The surface this nanobody covers on its target, a UPF0033 domain-containing protein from Pseudomonadota, is mostly helical, with a loop alongside. It offers a tryptophan, a proline, an isoleucine and several alanines, together with arginines and a glutamate. Nothing here was measured: the structures and all effects on binding are computed predictions.

Target sequence: MTHIDARGMRCPWPAIRLARALRDGATMVEIEADDPRAAGELTSAASAVGARLEVVREGLFRIER

Starting nanobody: EVQLVESGGGLVQPGRSLTLSCAASGFTVSSIVMGWYRQAPGKQRELVAAIFPAYRFDADSVKGRFTISRDNAKNSIYLQMNSLRPEDTALYYCALFNYSNETSPSPPVAYWGQGTQVTVSS

The two are predicted to dock like this:
């Protein structure tokens, strides 16, 4: 499992970090992000490669494929 | 040597569309973070769109109206601008990000193009 701390980053940077991890072969990623747009942008990044996103709690997201 | 050359700007009426192009040389566009910025008179340069292989981003100010894309065969990125408004009037810049420090809140731009002017006026 890959863990990413993207707190303090504005979009698109949390989503780009997720996209890079998935490109590099990660199959399960947990990412912390606090930008108000993060949930939507992380969902978009996950969907682009067929991965699923779950909100574990406010500001913590899990992506798996 | 890295070069970014923008084209496609012009004067258009509100509600019309434009496509901006950014031809890249000195590197391959296919696997790096690139984007479009704009700077309106009296304002700071702002990120409008970004692209990284499978993911595309557009800023809130242009959400749903602008689409970034990449053509690897032409080593180019594009900005399709639909439903243009007077407030979209700006100098538009192609940008290549220096994304070597993943912990940075906002990665710096490594290279800028010269810019192409878009003017939206009745």
């Amino acid at each position: 499992m890959t863990h990413i701390d993207a707190r303090g980053m504005r979009c698109p940077w949390p989503a780009i970090r997720l996209a890079r991890a998935l490109r590099d072969g990660a199959t399960m990623v947990e990412i912390e992000a606090d930008d108000p747009r993060a949930a939507g942008e992380l969902t978009s990044a996950a969907s682009a490669v067929g991965a699923r996103l779950e909100v574990v709690r406010e500001g913590l997201f899990r992506i798996e494929r | 040597e890295v070069q970014l050359v923008e084209s496609g700007g012009g004067l258009v009426q509100p509600g019309r569309s434009l496509t901006l192009s950014c031809a890249a040389s000195g590197f391959t566009v296919s696997s790096i973070v690139m984007g479009w910025y704009r700077q309106a008179p009296g304002k700071q340069r702002e990120l409008v769109a970004a692209i990284f292989p499978a993911y595309r981003f557009d800023a809130d100010s242009v959400k749903g109206r602008f689409t970034i894309s990449r053509d690897n065969a032409k080593n180019s990125i594009y900005l399709q601008m639909n439903s243009l408004r007077p407030e979209d009037t700006a100098l538009y810049y192609c940008a290549l990000f220096n994304y070597s420090n993943e912990t940075s809140p906002s990665p710096p731009v490594a290279y800028w193009g010269q810019g192409t002017q878009v003017t939206v006026s009745s």

Numbering is sequential along each chain, with no antibody scheme. Every swap is in the binder, and each step is made on, and compared with, the best design so far, the incumbent.

If E102P is introduced, predicted binding stays about the same. In CDR3, E102 forms a salt bridge with target R20, whereas proline only grazes target M9 and R17. The bridge seems dispensable, but the starting design remains the incumbent.

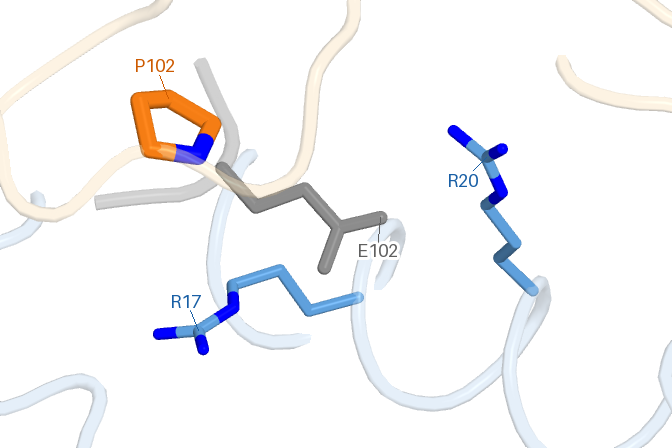
E102P beside target R17 and R20, with the old side chain gray, the new one orange and target residues blue. In every panel, a dashed line is a polar contact in that particular model; the text counts only contacts that most of the models share.

As for Y55T+Y99L, the binder is expected to bind far worse. CDR2's Y55 lies against target P12, A15, I16, S44 and A45 and hydrogen-bonds to target E41, while CDR3's Y99 covers target W13, I16 and R20. Smaller side chains probably cannot fill that space, though the variant cannot be placed reliably and neither swap is isolated.

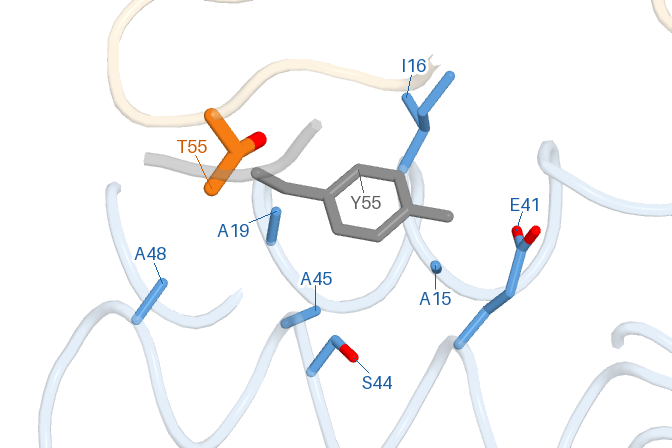
Y55T among target A15, I16, E41, S44 and A45.

Next is T103M, which is modelled to bind about as tightly as the incumbent. This CDR3 threonine just brushes target M9, and methionine finds no lasting partner. Binder Y99 also loses its contact with target W13 and its backbone hydrogen bond to target R20, at no evident cost.

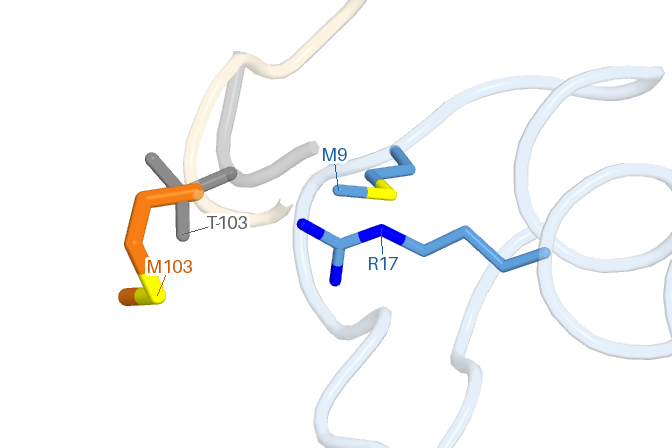
T103M with target M9 and R17.

For P107G, the prediction is a large regression. The CDR3 proline rests against target W13, and with glycine the complex has no dependable geometry. Removing the ring plausibly costs both a nonpolar contact and the stiffness that shapes the loop.

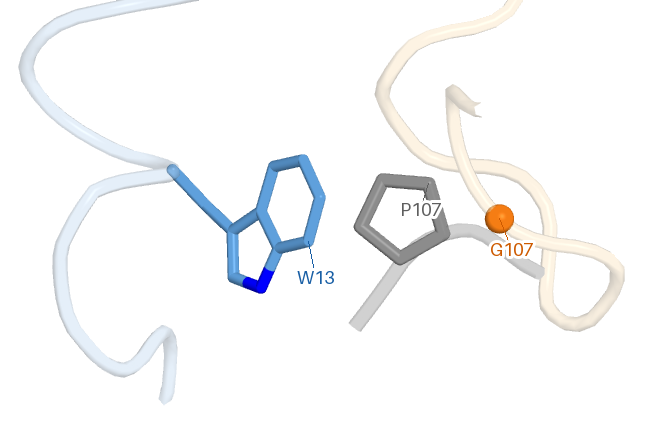
P107G beside target W13.

For this binder, Y55F+F57I hinders predicted binding. Phenylalanine lacks the hydroxyl for bonding to target E41 and leaves target P12, A15 and I16 behind. Nearby in CDR2, F57 touches target C11, P12, R37 and E41, of which isoleucine keeps only E41. The whole binder shifts, suggesting that the original pair helps set its position.

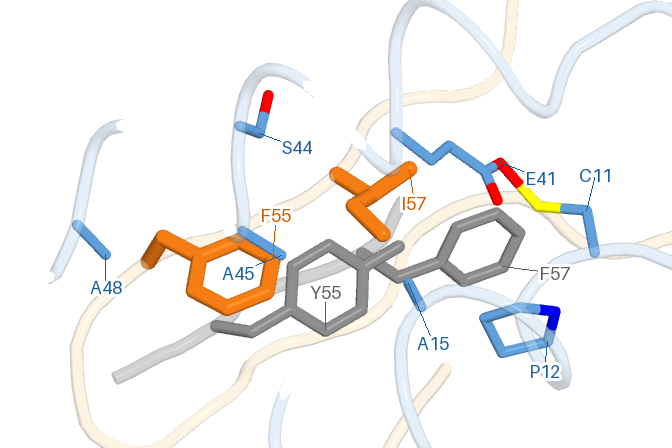
Y55F+F57I with target C11, P12, E41, S44, A45 and A48.

The A54I+F97Y pair compromises computed affinity. In CDR2, isoleucine trades alanine's contact with target A48 for target A19 and V49, and binder Y55 loses target S44. CDR3 position 97 meets target W13 with either ring. Crowding at 54 is a reasonable guess, but the added hydroxyl could also matter.

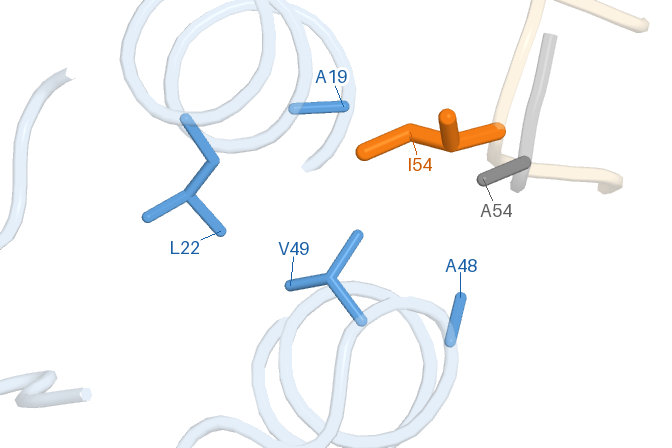
A54I with target A19, L22, A48 and V49.

If S31F goes in, binding is predicted to improve. The CDR1 serine hardly reaches target R23, while phenylalanine settles against it. An aromatic face suits arginine's long chain and flat charged group, which may outweigh the lost packing of binder F52 with target I16 and binder E102 with target R20. This becomes the incumbent.

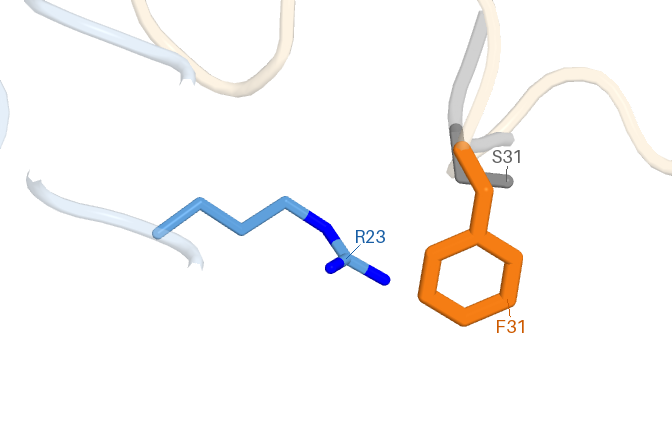
S31F beside target R23.

With F52W+F57L, the binder ends up far worse in the prediction. In CDR2, F52 lies across target A19, R20 and R23, and F57 covers target C11, P12 and R37. Enlarging one ring while removing the other may spoil the fit, but no trustworthy arrangement emerges to show how.

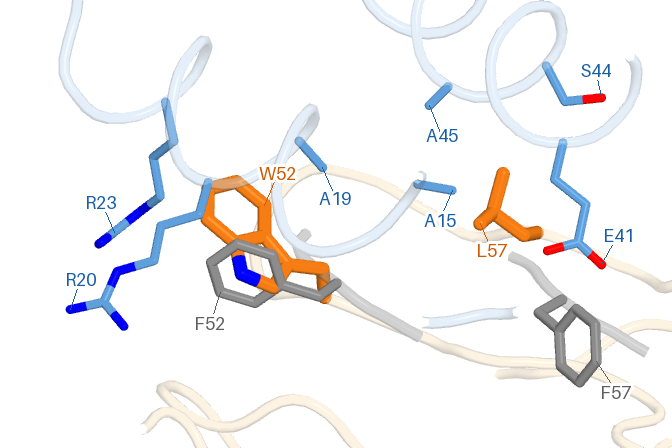
F52W+F57L with target A15, A19, R20, R23 and E41.

Then comes F52T+P105E, modelled as a far looser binder than the incumbent. Threonine reaches only target I16, giving up the ring's spread over target A19, R20 and R23. CDR3 position 105 merely skims the target loop before and after, so the missing ring is the likelier cause, though that is not isolated.

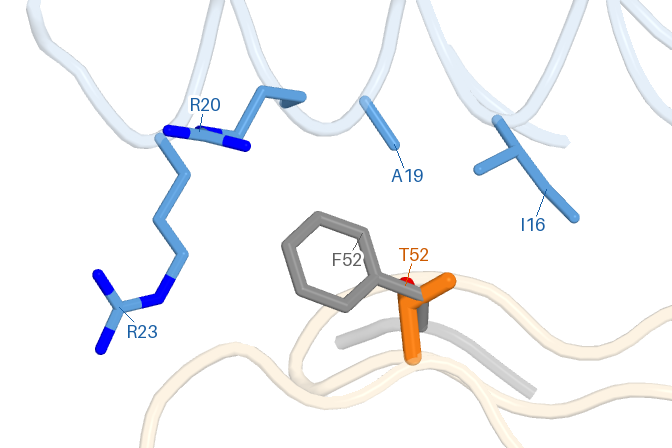
F52T with target I16, A19, R20 and R23.

The computed verdict on P53A+D58A is an improvement, and both CDR2 swaps are carried forward. Position 58 hydrogen-bonds to target R37 through its backbone, so alanine keeps that bond, and position 53 stays marginal to target R23. Binder F52 and A54 regain target I16 and A48 respectively, hinting that the loop seats better.

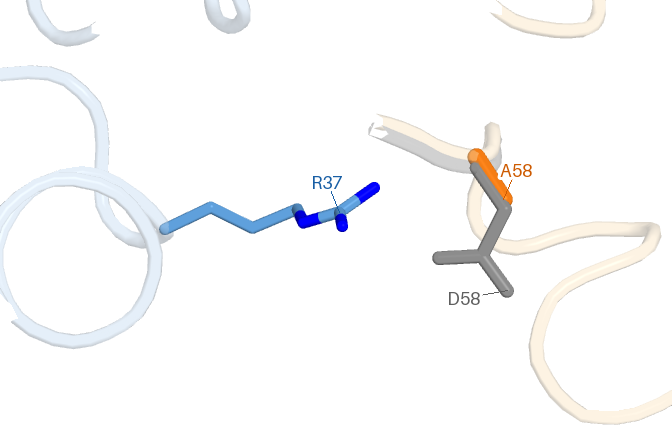
D58A beside target R37.

In this new incumbent, A54V+Y55W severely hinders modelled binding. Valine loses target A48 and only brushes target V49. Tryptophan moves toward target A19, L22, R23 and V49, exchanging the hydrogen bond to target E41 for one to the backbone of target A45. Binder D60 also ends up near the like-charged target E41. The extra bulk appears to force a poorer fit.

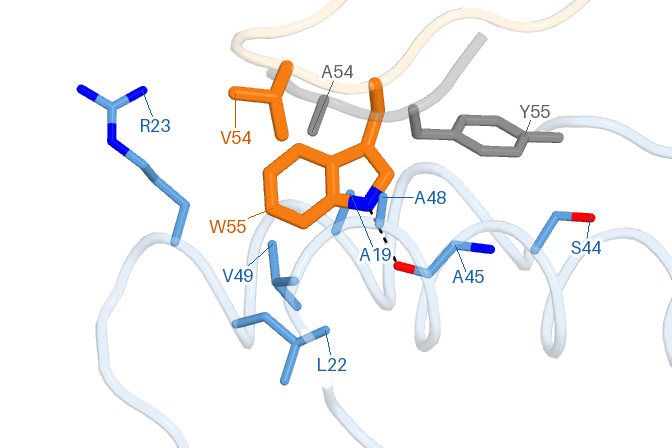
A54V+Y55W with target A19, L22, R23, A45, A48 and V49.

The F31E+Y55N pair sharply reduces predicted affinity. Despite its complementary charge, glutamate scarcely meets target R23. Asparagine retains only target A45 from the tyrosine's broad footprint, and binder F52, A54 and F57 all shed contacts too. Smaller polar groups seem poor substitutes for these rings, at least together.

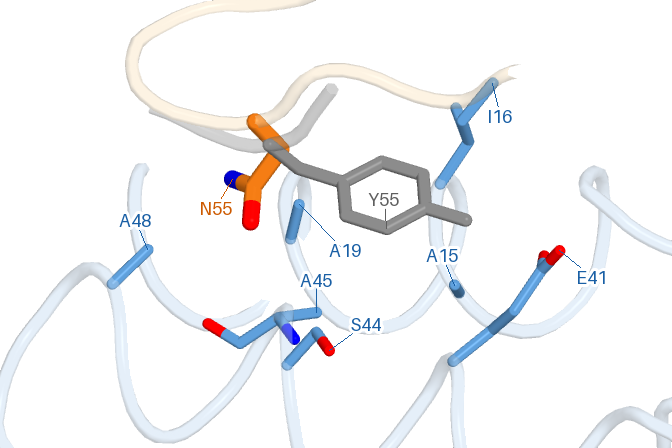
Y55N among target A15, I16, E41, S44 and A45.

If F57I+S106N is introduced, expected binding weakens greatly. F57 spans target C11, P12, R37 and E41, while CDR3's S106 only grazes target W13. That points toward the lost ring, but the variant's placement is too uncertain to read new contacts from.

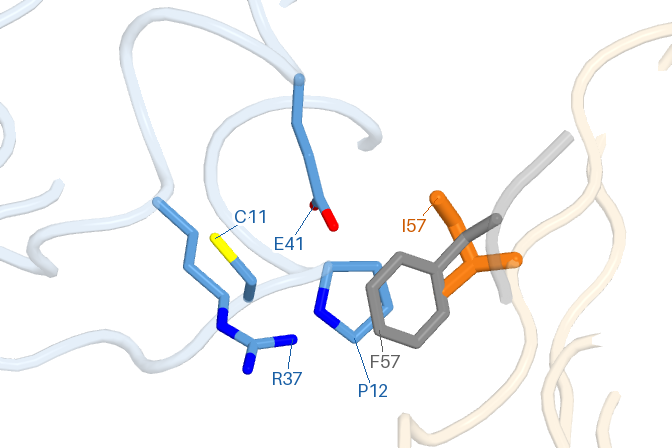
F57I with target C11, P12, R37 and E41.

As for A53E+F57W, the binder is predicted to do about as well as before, so the incumbent stays. Glutamate gains a salt bridge to target R23. Tryptophan holds target C11, P12 and E41 but loses target R37, as does the backbone of binder A58. Either a larger aromatic is tolerated, or gains and losses cancel.

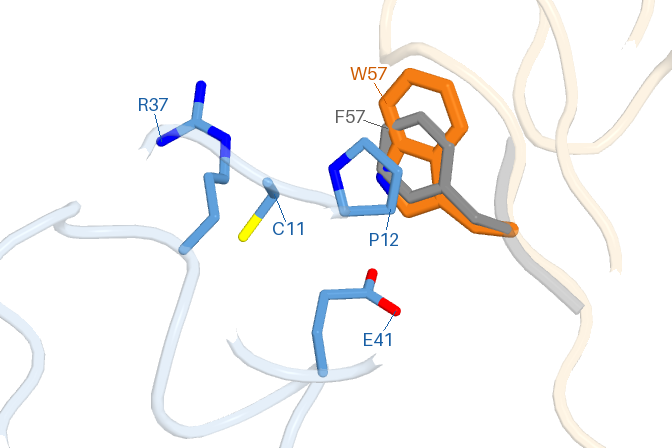
F57W with target C11, P12, R37 and E41.

Now it is I32R+Y99D, modelled as a tighter binder and kept as the incumbent. CDR1 position 32 has no stable target contact either way. Aspartate gives up the tyrosine's contacts with target W13, I16 and R17 and only skims target R20. Its charge may suit this arginine-rich patch, but the contacts do not explain the gain.

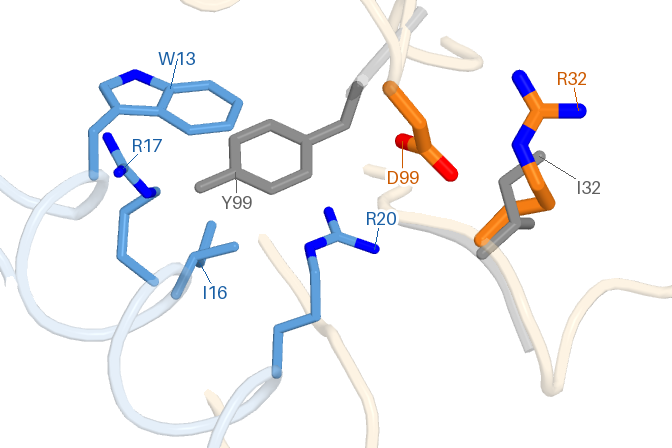
I32R+Y99D with target W13, I16, R17 and R20.

For F31D+A58E, the prediction is essentially no change, and neither swap is kept. Aspartate largely loses the ring's contact with target R23, while glutamate preserves the backbone bond to target R37. General attraction to the arginines might offset the lost packing.

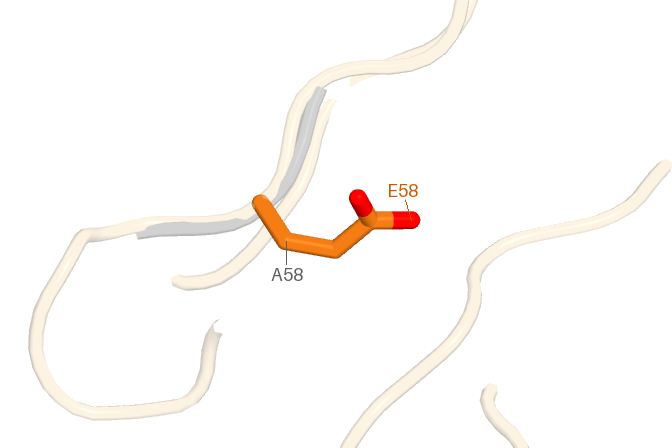
A58E, with no target residue near enough to draw.

On its own, F52W badly hurts predicted binding. Tryptophan touches the same target residues as phenylalanine: I16, A19 and R20. Binder S30 loses a backbone hydrogen bond to target R23, while binder D99 gains one to target R20. The larger ring may fit awkwardly, but these modest changes do not account for so large a drop.

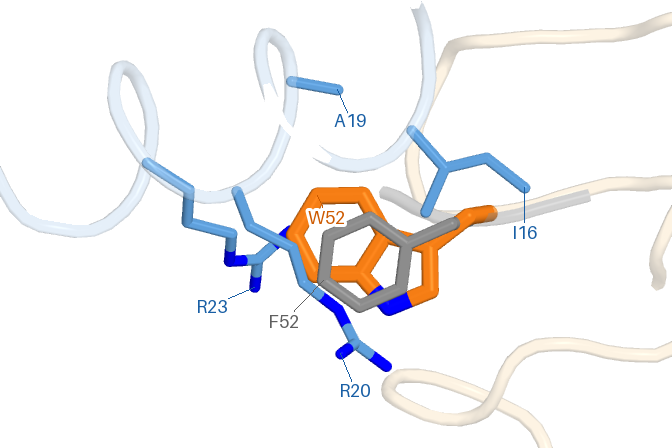
F52W with target I16, A19, R20 and R23.

The V33Q+P105R pair lowers computed affinity. CDR1's V33 sits against target W13 and I16; glutamine loses W13 and hydrogen-bonds to target R20. Arginine at 105 bonds to the backbone of target R7, while binder S30 loses its bond to target R23. The new polar contacts apparently do not repay what is given up.

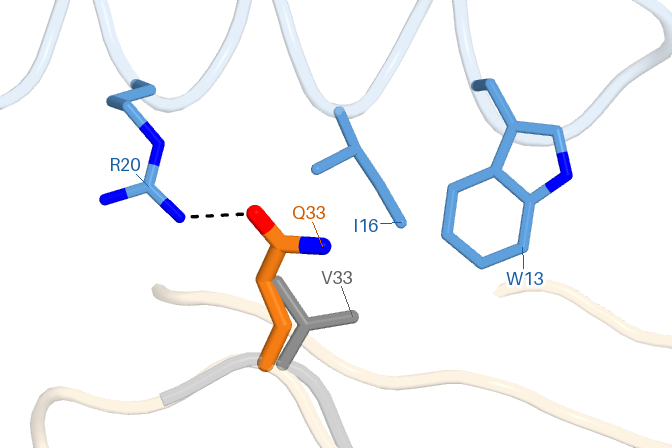
V33Q with target W13, I16 and R20.

If Y55R+E102R goes in, binding is expected to be far weaker. Y55 fills a largely nonpolar site and bonds to target E41, whereas E102 only brushes target M9 and R17. No reliable complex results, so losing the ring and adding positive charge near the target's arginines both remain possible causes.

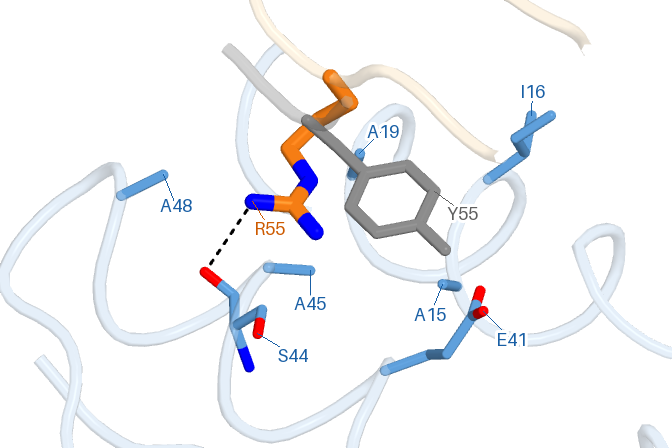
Y55R among target A15, I16, E41, S44 and A45.

The best design overall carries S31F+I32R+P53A+D58A+Y99D. It is predicted to bind far better than the start, with a confidently modelled interface.

Final nanobody: EVQLVESGGGLVQPGRSLTLSCAASGFTVSFRVMGWYRQAPGKQRELVAAIFAAYRFAADSVKGRFTISRDNAKNSIYLQMNSLRPEDTALYYCALFNDSNETSPSPPVAYWGQGTQVTVSS

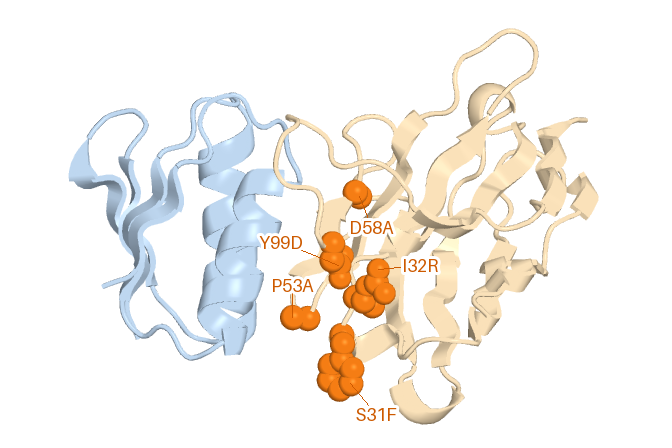
The whole final complex, target pale blue and binder pale orange, with side chains that differ from the start as orange spheres.

The predictions favor an aromatic CDR2 at the center of the interface. That means phenylalanine at binder 52 over target I16, A19 and R20, tyrosine at 55 covering the patch from target P12 to A45 and bonding to target E41, and an aromatic ring at 57 against target C11 and P12. Every variant that replaces Y55, enlarges A54 or makes 57 aliphatic fares worse, although each carries a second swap. Around target W13, the favored binder keeps V33, F97 and P107, with the clearest evidence for the proline.

At the edges, the predictions favor phenylalanine at binder 31 against target R23, though aspartate is tolerated alongside A58E. Binder 58 bonds through its backbone and accepts alanine or an acid, while framework L47 covers target P12 and framework D60 pairs with target R37. Neither the binder's tyrosine at 99 nor its glutamate at 102 appears essential. The things to avoid are tryptophan at 52, glycine at 107, and giving up close nonpolar fit in the center for extra bulk or new hydrogen bonds.